The target was DNA polymerase III subunit gamma/tau from Flavobacteriales, possibly a single domain of it.

Target sequence: MPSNHFTETDLRTEWQKFLTELKKRDIIIYSAISSFILQKKDENTIEITYPSDSAKSEFEKVRADFFNHFMHKVSHFNIAVEYKNDVTLKKEIMTKRKIFDKFAEINPVLKELDEIFKFDLS

Starting nanobody, numbered sequentially along the chain: QVQLQESGGGLVQAGGSLRLTCALSERVLGADVLGWFRQPPGKEREFVASLGSSIGYAHYTDSVKGRFTISRDNAENTLYLQMNSLKTEDTAVYYCAALRDNRGSVVNFYAYWGQGTQVTVSS

Here is the predicted structure of the unmutated complex.
């Protein structure tokens, strides 16, 4: 079984493609795992950083789809996974304020309205 | 008891089409990945296509992309391989497989295999 070299870019690209398809097919699982960080730790090891045990359980429902695809795509069939919990990863759970601020970055009218009206978005 | 049973093989002219069918027993319905593999004459078994059971993510070996389509009918518990624009190089015994992820730290799939069906593509 081959164990061809893969790059951090390969991993990131295929993870983002997977998330894009997952969002179309199961928004619940997508929402649970979209914040995960997959990193190449060494030639045979992917480190997965996750925010909670419940999110990890959701990932385990679909991890076979991802790994089967990835391993065939890069021709590497000796992959180990190391899980790392990081509860601060939930930082991108969007509050109403955070969602508004992201849109205001690209629309100056929203930014001006926020300053005038002090929207309550909590 | 047979857990996977292929059918639909046969002799076909180059450029023709065949549809392979794999009947899945209840014992393998929980598989994480379903796949098609083939063994050409005098060669080792090689990967053809796979379909993830959770979200239906499909992958194909390069030599069959655009010509073969893997699909599943959940109501009939059946896996298909539609093979179009067949070439003499596609001649092989075709096997369906049901793969289970061990959920371990080393990513490993335990495979159940069918008995195979012969596909012969003549020029």
């Amino acid at each position: 079984m081959p164990s061809n070299h893969f790059t951090e870019t390969d991993l990131r690209t295929e993870w983002q493609k997977f998330l894009t398809e997952l969002k179309k097919r199961d928004i619940i699982i997508y929402s649970a795992i979209s914040s995960f960080i997959l990193q190449k730790k060494d030639e045979n090891t992917i480190e997965i950083t996750y925010p909670s045990d419940s999110a990890k359980s959701e990932f385990e429902k679909v991890r076979a789809d991802f790994f089967n695809h990835f391993m065939h795509k890069v021709s590497h069939f000796n992959i180990a996974v190391e899980y790392k919990n990081d509860v601060t990863l939930k930082k991108e759970i969007m509050t109403k304020r955070k969602i508004f601020d992201k849109f205001a970055e690209i629309n100056p009218v929203l930014k001006e309205l926020d300053e005038i009206f002090k929207f309550d978005l909590s | 008891q047979v857990q996977l049973q292929e059918s639909g093989g046969g002799l076909v002219q180059a450029g023709g089409s065949l549809r392979l069918t794999c009947a899945l027993s209840e014992r393998v319905l929980g598989a994480d990945v379903l796949g098609w593999f083939r063994q050409p004459p005098g060669k080792e078994r090689e990967f053809v296509a796979s379909l993830g059971s959770s979200i239906g993510y499909a992958h194909y070996t390069d030599s069959v992309k655009g010509r073969f389509t893997i699909s599943r009918d959940n109501a009939e518990n059946t896996l298909y391989l539609q093979m179009n624009s067949l070439k003499t190089e596609d001649t092989a015994v075709y096997y369906c497989a049901a793969l289970r992820d061990n959920r371990g730290s080393v990513v490993n799939f335990y495979a159940y295999w069918g008995q195979g069906t012969q596909v012969t593509v003549s020029s």

All structures and binding effects described here were predicted by computer, and none was measured.

The first round made R103→L/S105→N in CDR3, and the variant was predicted to bind better. R103 had hydrogen-bonded to the backbone of the target's E60, whereas leucine lay against E60 and R63. N105 kept the backbone pairing that serine had made with the target's strand at V81. Removing a positive charge beside R63 may have helped, but neither mutation was tested alone. This design became the reference.

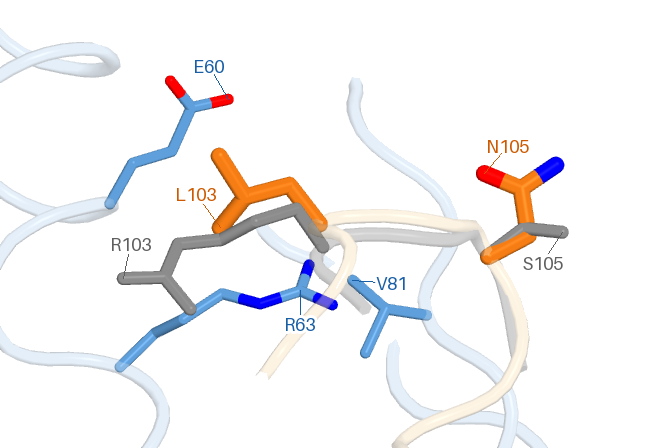
R103→L/S105→N near the target's E60, R63 and V81, with old side chains in gray, new ones in orange and target residues in blue. Here and below, any dashes link polar atoms that lie close in one sampled model; the text goes by what most predictions agree on, which may be fewer bonds.

With N105→I/Y110→L, predicted binding stayed about the same, and the reference stood. Isoleucine preserved the pairing with the target's V81, as suits a contact made through the main chain. Y110 had hydrogen-bonded to the target's N68 and H72, and leucine made no lasting contact. Either those bonds were worth little or the other mutation made up for them.

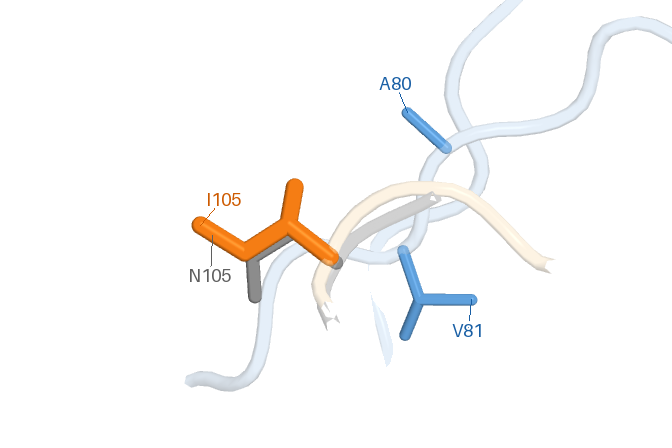
N105→I beside the target's A80 and V81.

V33→Y, in CDR1, was predicted to bind far more weakly and was dropped. Valine had rested against A64 and N68 on the target's central helix. Tyrosine gained a hydrogen bond to N68 but lost touch with A64. The large ring probably could not reproduce valine's close fit against the helix, and a new polar contact did not compensate.

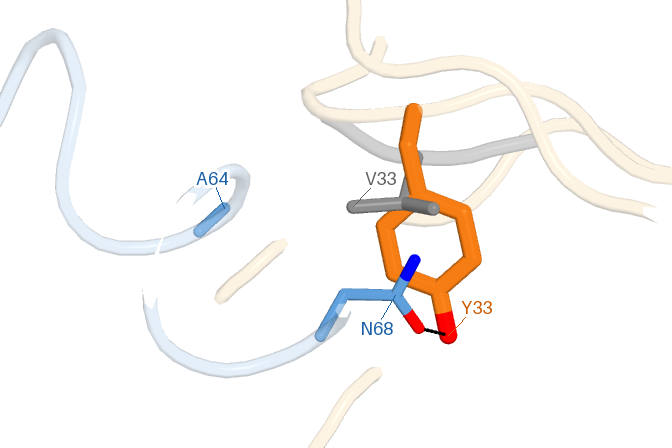
V33→Y with the target's A64 and N68.

The CDR2 pair I55→E/H59→L was also predicted to bind much worse. I55 had nestled among the target's F18, L22, R25 and D65, while glutamate only grazed R25. Position 59 traded the target's H72 and K73 for H69, and the binder's S54 and Y57 lost contacts too. Putting a carboxylate into a partly hydrophobic site beside D65 seemed the likelier cause, though the pair could not prove it.

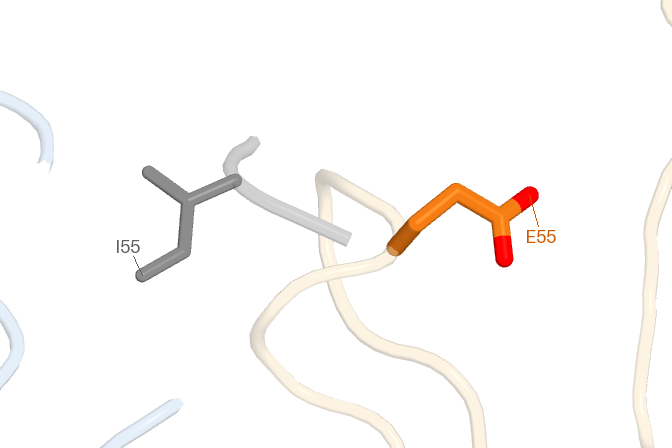
I55→E, with the old binder laid onto the new pose and no target residue near enough to draw.

Next came G52→R/V106→L, for which predicted binding fell sharply. In the reference, G52 in CDR2 just brushed the target's D65, and V106 in CDR3 lightly touched I79 and A80. The variant could not be placed reliably on the target, so its contacts explained nothing. Arginine may have been too long for the space next to the helix.

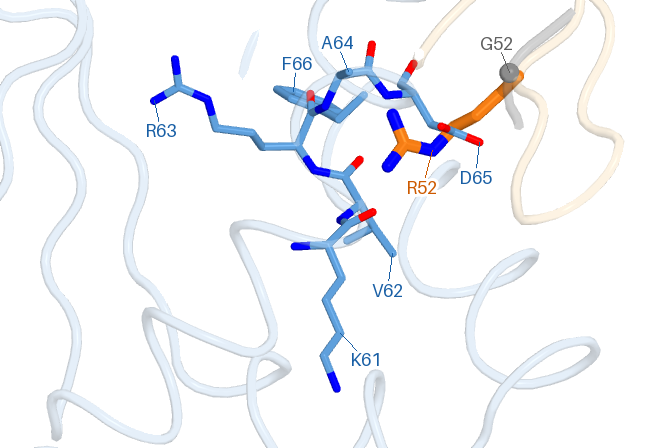
G52→R laid onto the earlier design's pose, beside target residues K61 through F66.

G52→S/Y57→N gave a design predicted to bind far worse. Serine settled against the target's D65, but asparagine held neither of the contacts that the Y57 ring had made with E21 and H69. The binder's I55 also lost its backbone hydrogen bond to D65. Losing an aromatic that spanned two helical segments was a plausible cause, although this round alone could not clear the serine.

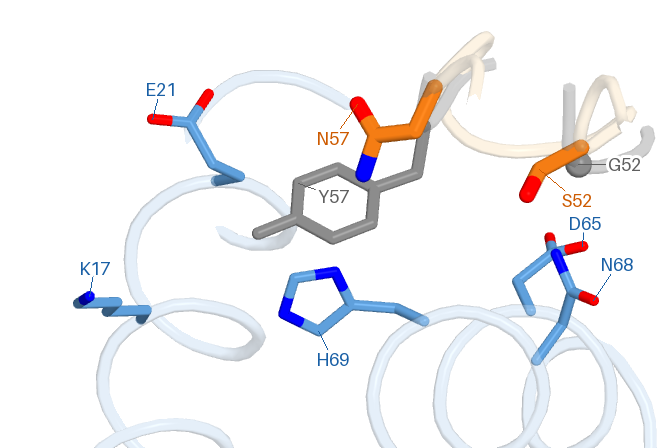
G52→S/Y57→N among the target's K17, E21, D65, N68 and H69.

In CDR3, G104→R/F109→P was predicted to bind much more weakly. R104 retained glycine's backbone hydrogen bond to the target's R63, but brought a like charge close to it. Proline gave up the contacts F109 had made with the target's M1 and F77, and would also restrict the loop's backbone. Either could have been responsible, and both were discarded.

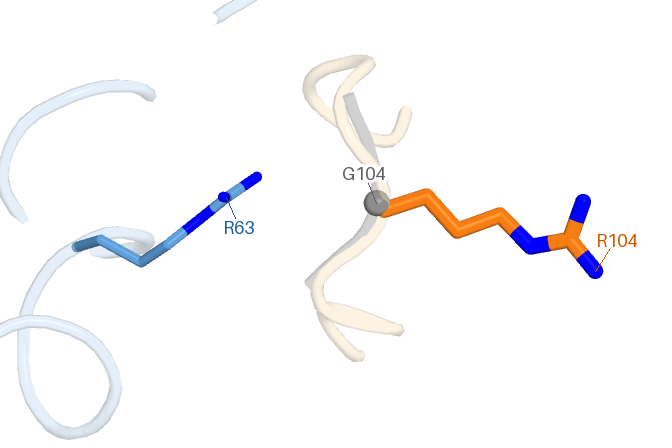
G104→R next to the target's R63.

The single mutation G52→A was predicted to bind worse. The added methyl group met the target's D65, while the binder's S54 and I55 lost their backbone hydrogen bonds to that residue and S54 left V62. A nonpolar group here apparently disturbed the loop's hold on the carboxylate without offering a hydrogen bond in return.

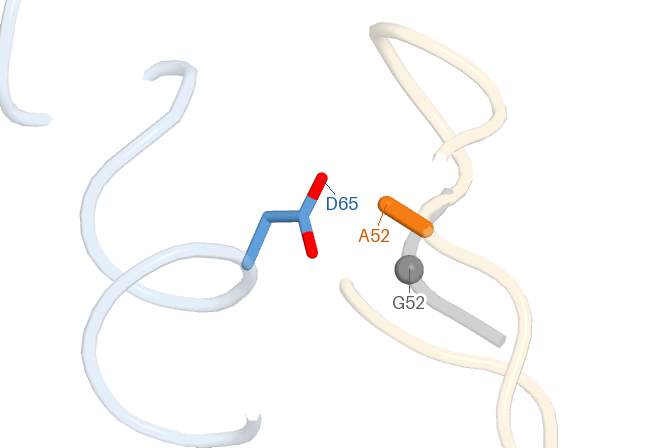
G52→A against the target's D65.

Predicted binding was far weaker for V33→F/V107→E. V33 had sat on the target's A64 and N68, and V107 had occupied a hydrophobic patch formed by F67, M71 and I79. No dependable binding mode emerged for the variant. A ring at 33 recalled the tyrosine result, and a charge at 107 would suit that patch poorly, but both explanations were only inferences.

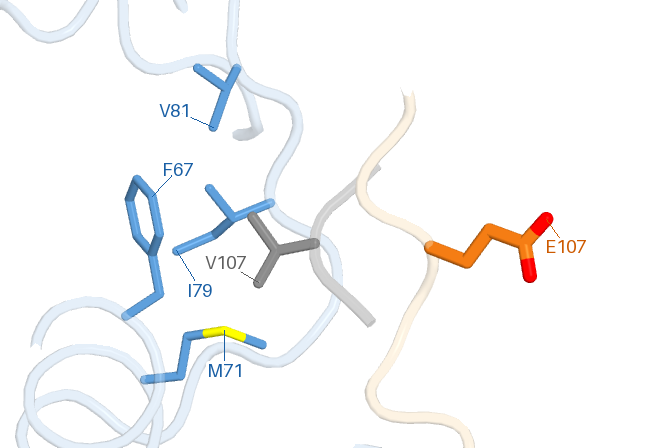
V107→E laid onto the earlier design's pose, near the target's F67, M71, I79 and V81.

S54→R, in CDR2, was predicted to bind more tightly and was carried forward as the new reference. Serine had touched the target's V62 and hydrogen-bonded to the K61 backbone and to D65. Arginine lay against V62 and D65, with no salt bridge evident. CDR3 shifted as well: V107 exchanged the target's M71 and I79 for R63 and V81, and N108 took up M71. The gain could have come from local packing or from this wider adjustment.

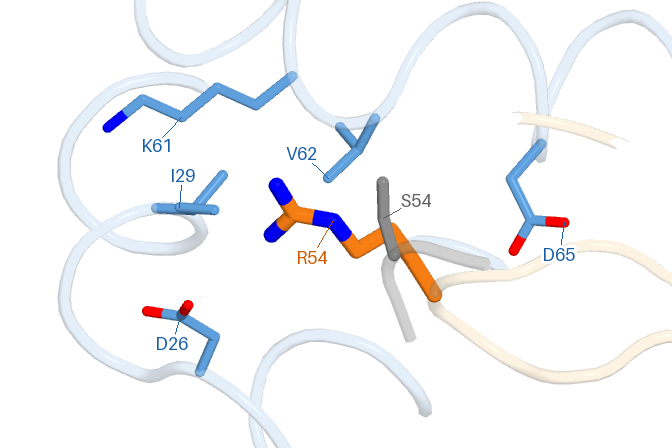
S54→R with the target's D26, I29, K61, V62 and D65.

The following round, R54→Q/N108→F, was predicted to bind worse. Glutamine touched the target's K61 and V62 but no longer D65. In CDR3, phenylalanine lay against the target's M71 and F77, at the price of the hydrogen bond from N108 to the F77 backbone. Extra hydrophobic contact evidently did not offset what the pair gave up.

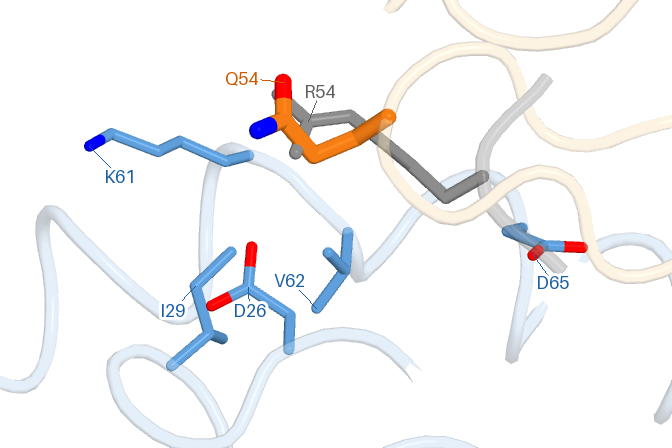
R54→Q near the target's D26, I29, K61, V62 and D65.

D32→H/D101→H, spanning CDR1 and CDR3, produced a large drop in predicted binding. H32 kept aspartate's contact with the target's A64 and added K61. H101, however, came away from the target, losing the salt bridge D101 had made with R63. That loss was the most obvious suspect, although removing both acids from beside a stretch bearing K61 and R63 may have mattered more generally.

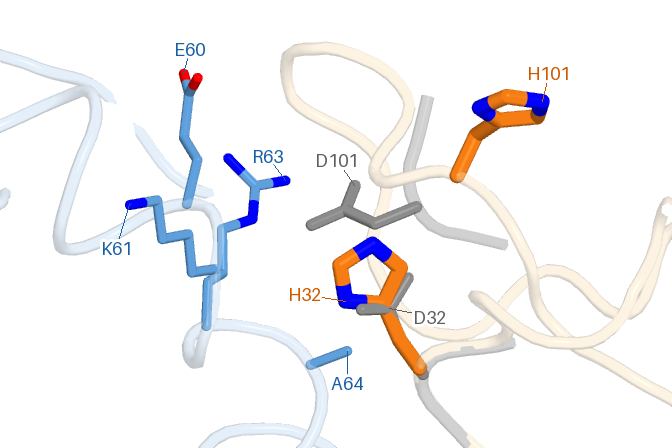
D32→H/D101→H with the target's E60, K61, R63 and A64.

G56→F/L99→K was predicted to bind more weakly. Both original residues had made only glancing contact. F56 in CDR2 now leaned on the target's R25, and K99 in CDR3 hydrogen-bonded to N68, while V107 lost R63. The contacts did not readily explain the decline; the loop may have needed glycine's flexibility, or lysine may have been costly to bury.

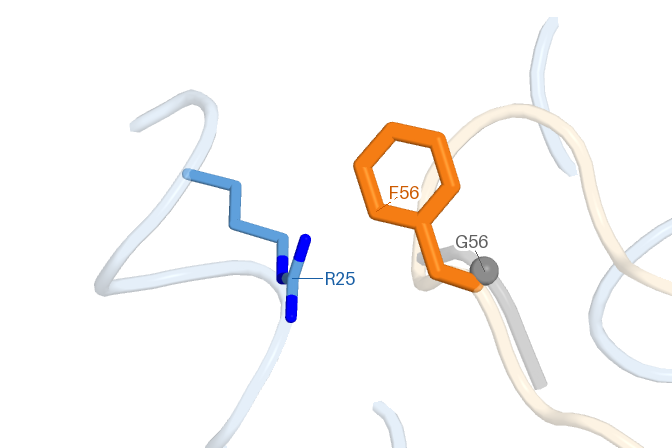
G56→F beside the target's R25.

R54→A left predicted binding essentially unchanged, so arginine stayed in the reference. Alanine still touched the target's V62 and D65, and the backbones of binder residues 54 and 56 hydrogen-bonded to D65. This put the earlier gain in perspective: arginine's charge and length appeared dispensable, and how the loop sat against V62 and D65 probably counted for more.

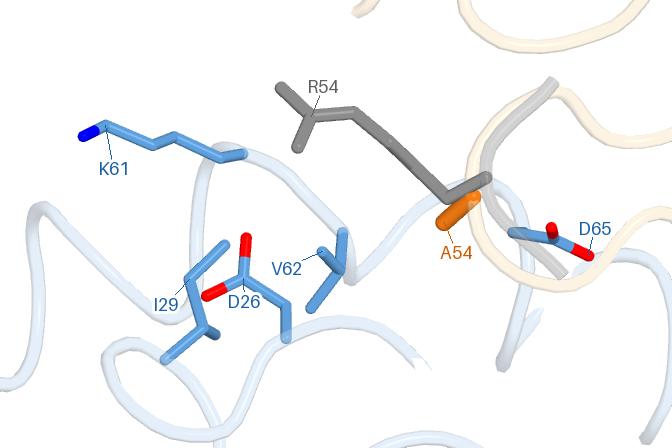
R54→A with the target's D26, I29, K61, V62 and D65.

The V33→S/V107→F variant was predicted to bind far worse. Serine replaced valine's packing against the target's N68 with a hydrogen bond. F107 kept the target's R63, F67 and V81 and reached M71, but the neighboring N108 lost both M71 and its bond to F77. The ring may have crowded out its neighbor, or serine may have filled the space at 33 too poorly.

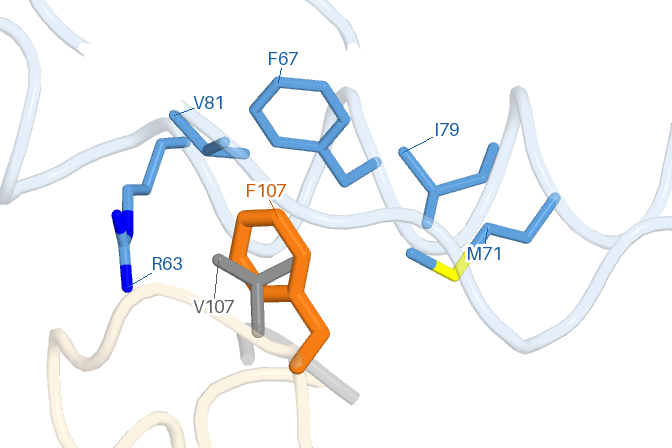
V107→F among the target's R63, F67, M71, I79 and V81.

G52→S/V106→R was predicted to bind better, and it replaced the reference. S52 touched the target's D65 and hydrogen-bonded to it, which alanine could not do. V106 had by then no persistent contact, whereas arginine lay along the target's A80 and hydrogen-bonded to both the side chain and backbone of N78. The credit could not be divided. Still, serine's presence here suggested that Y57→N had been the main liability in the earlier pairing.

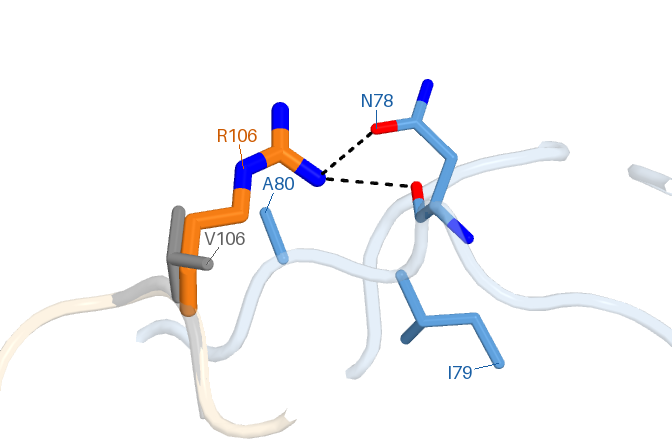
V106→R with the target's N78, I79 and A80.

For R54→Y/V107→Q, the prediction was weaker binding. Tyrosine kept the target's V62 and the backbone bond to D65, reached I29 and hydrogen-bonded to D26. Glutamine, though, let go of R63 and F67, and the backbone bonds from G104 to the target's R63 and from N105 to V81 disappeared. A polar residue at 107 probably loosened CDR3, though tyrosine's own effect remained unknown.

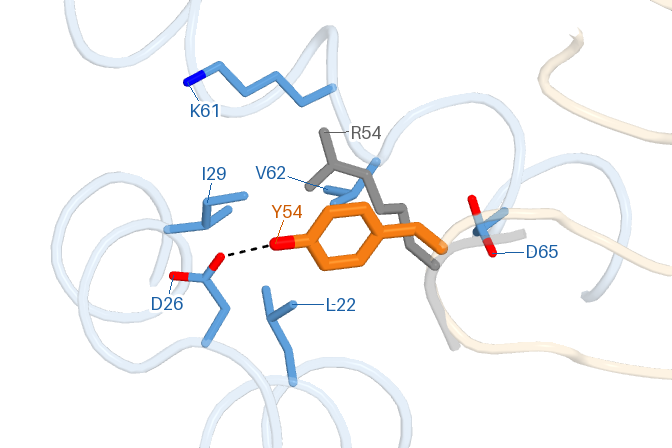
R54→Y near the target's L22, D26, I29, K61, V62 and D65.

S53→R, in CDR2, was predicted to bind about as well as the reference and was not kept. Serine's backbone had hydrogen-bonded to the target's D65, while arginine scarcely reached it. A positive charge near this acid brought no evident benefit.

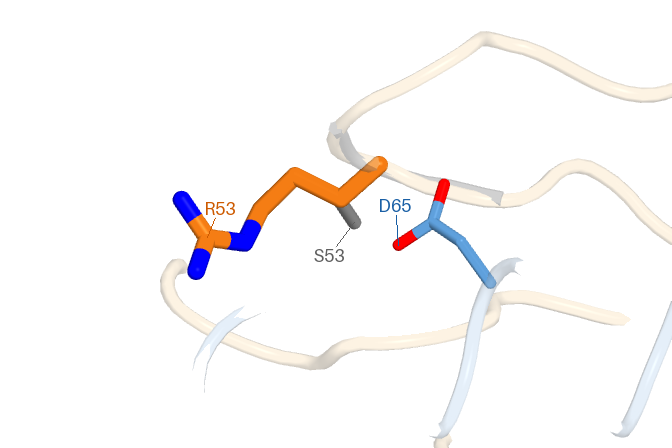
S53→R beside the target's D65.

The best design overall carried G52→S/S54→R/R103→L/S105→N/V106→R. It was predicted to bind far better than the starting nanobody, with a confidently modelled interface.

Final sequence: QVQLQESGGGLVQAGGSLRLTCALSERVLGADVLGWFRQPPGKEREFVASLSSRIGYAHYTDSVKGRFTISRDNAENTLYLQMNSLKTEDTAVYYCAALRDNLGNRVNFYAYWGQGTQVTVSS

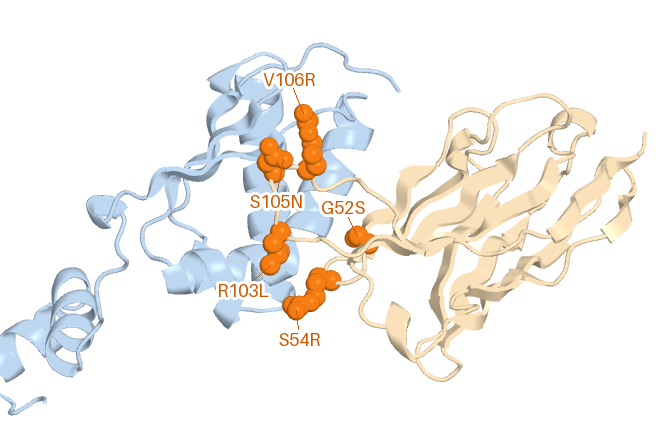
The final complex, with the target in pale blue, the binder in pale orange and side chains that differ from the start as orange spheres.

Taken together, the predictions favored a binder that gripped the target's central helix with both CDR2 and CDR3. In CDR2, they favored hydrogen bonds to the target's D65 from the backbone and from a small hydroxyl side chain at 52, with hydrophobic I55 against the target's F18 and L22 and aromatic Y57 against F18 and H69. Position 54 accepted arginine or alanine beside the target's V62. In CDR1, compact, nonpolar V33 suited the target's A64 and N68.

In CDR3, the favored arrangement was an acid at 101 for the target's R63, a modest hydrophobic residue at 107 against F67, and N108 bonded to the F77 backbone. Position 105 paired with the target's V81 through its main chain and tolerated different side chains, while leucine at 103 and arginine at 106, reaching the target's E60 and N78 respectively, each arrived in an improving pair.

The predictions argued most directly against tyrosine at 33 and alanine at 52. With less certainty, because the mutations came in pairs, they also disfavored bulk at 52, an acid at 55, loss of the Y57 ring or the D101 charge, replacement of G56, G104 or F109, and polar or bulky residues at 107. Added contacts were seldom favored when they came at the expense of those already holding the loops in place.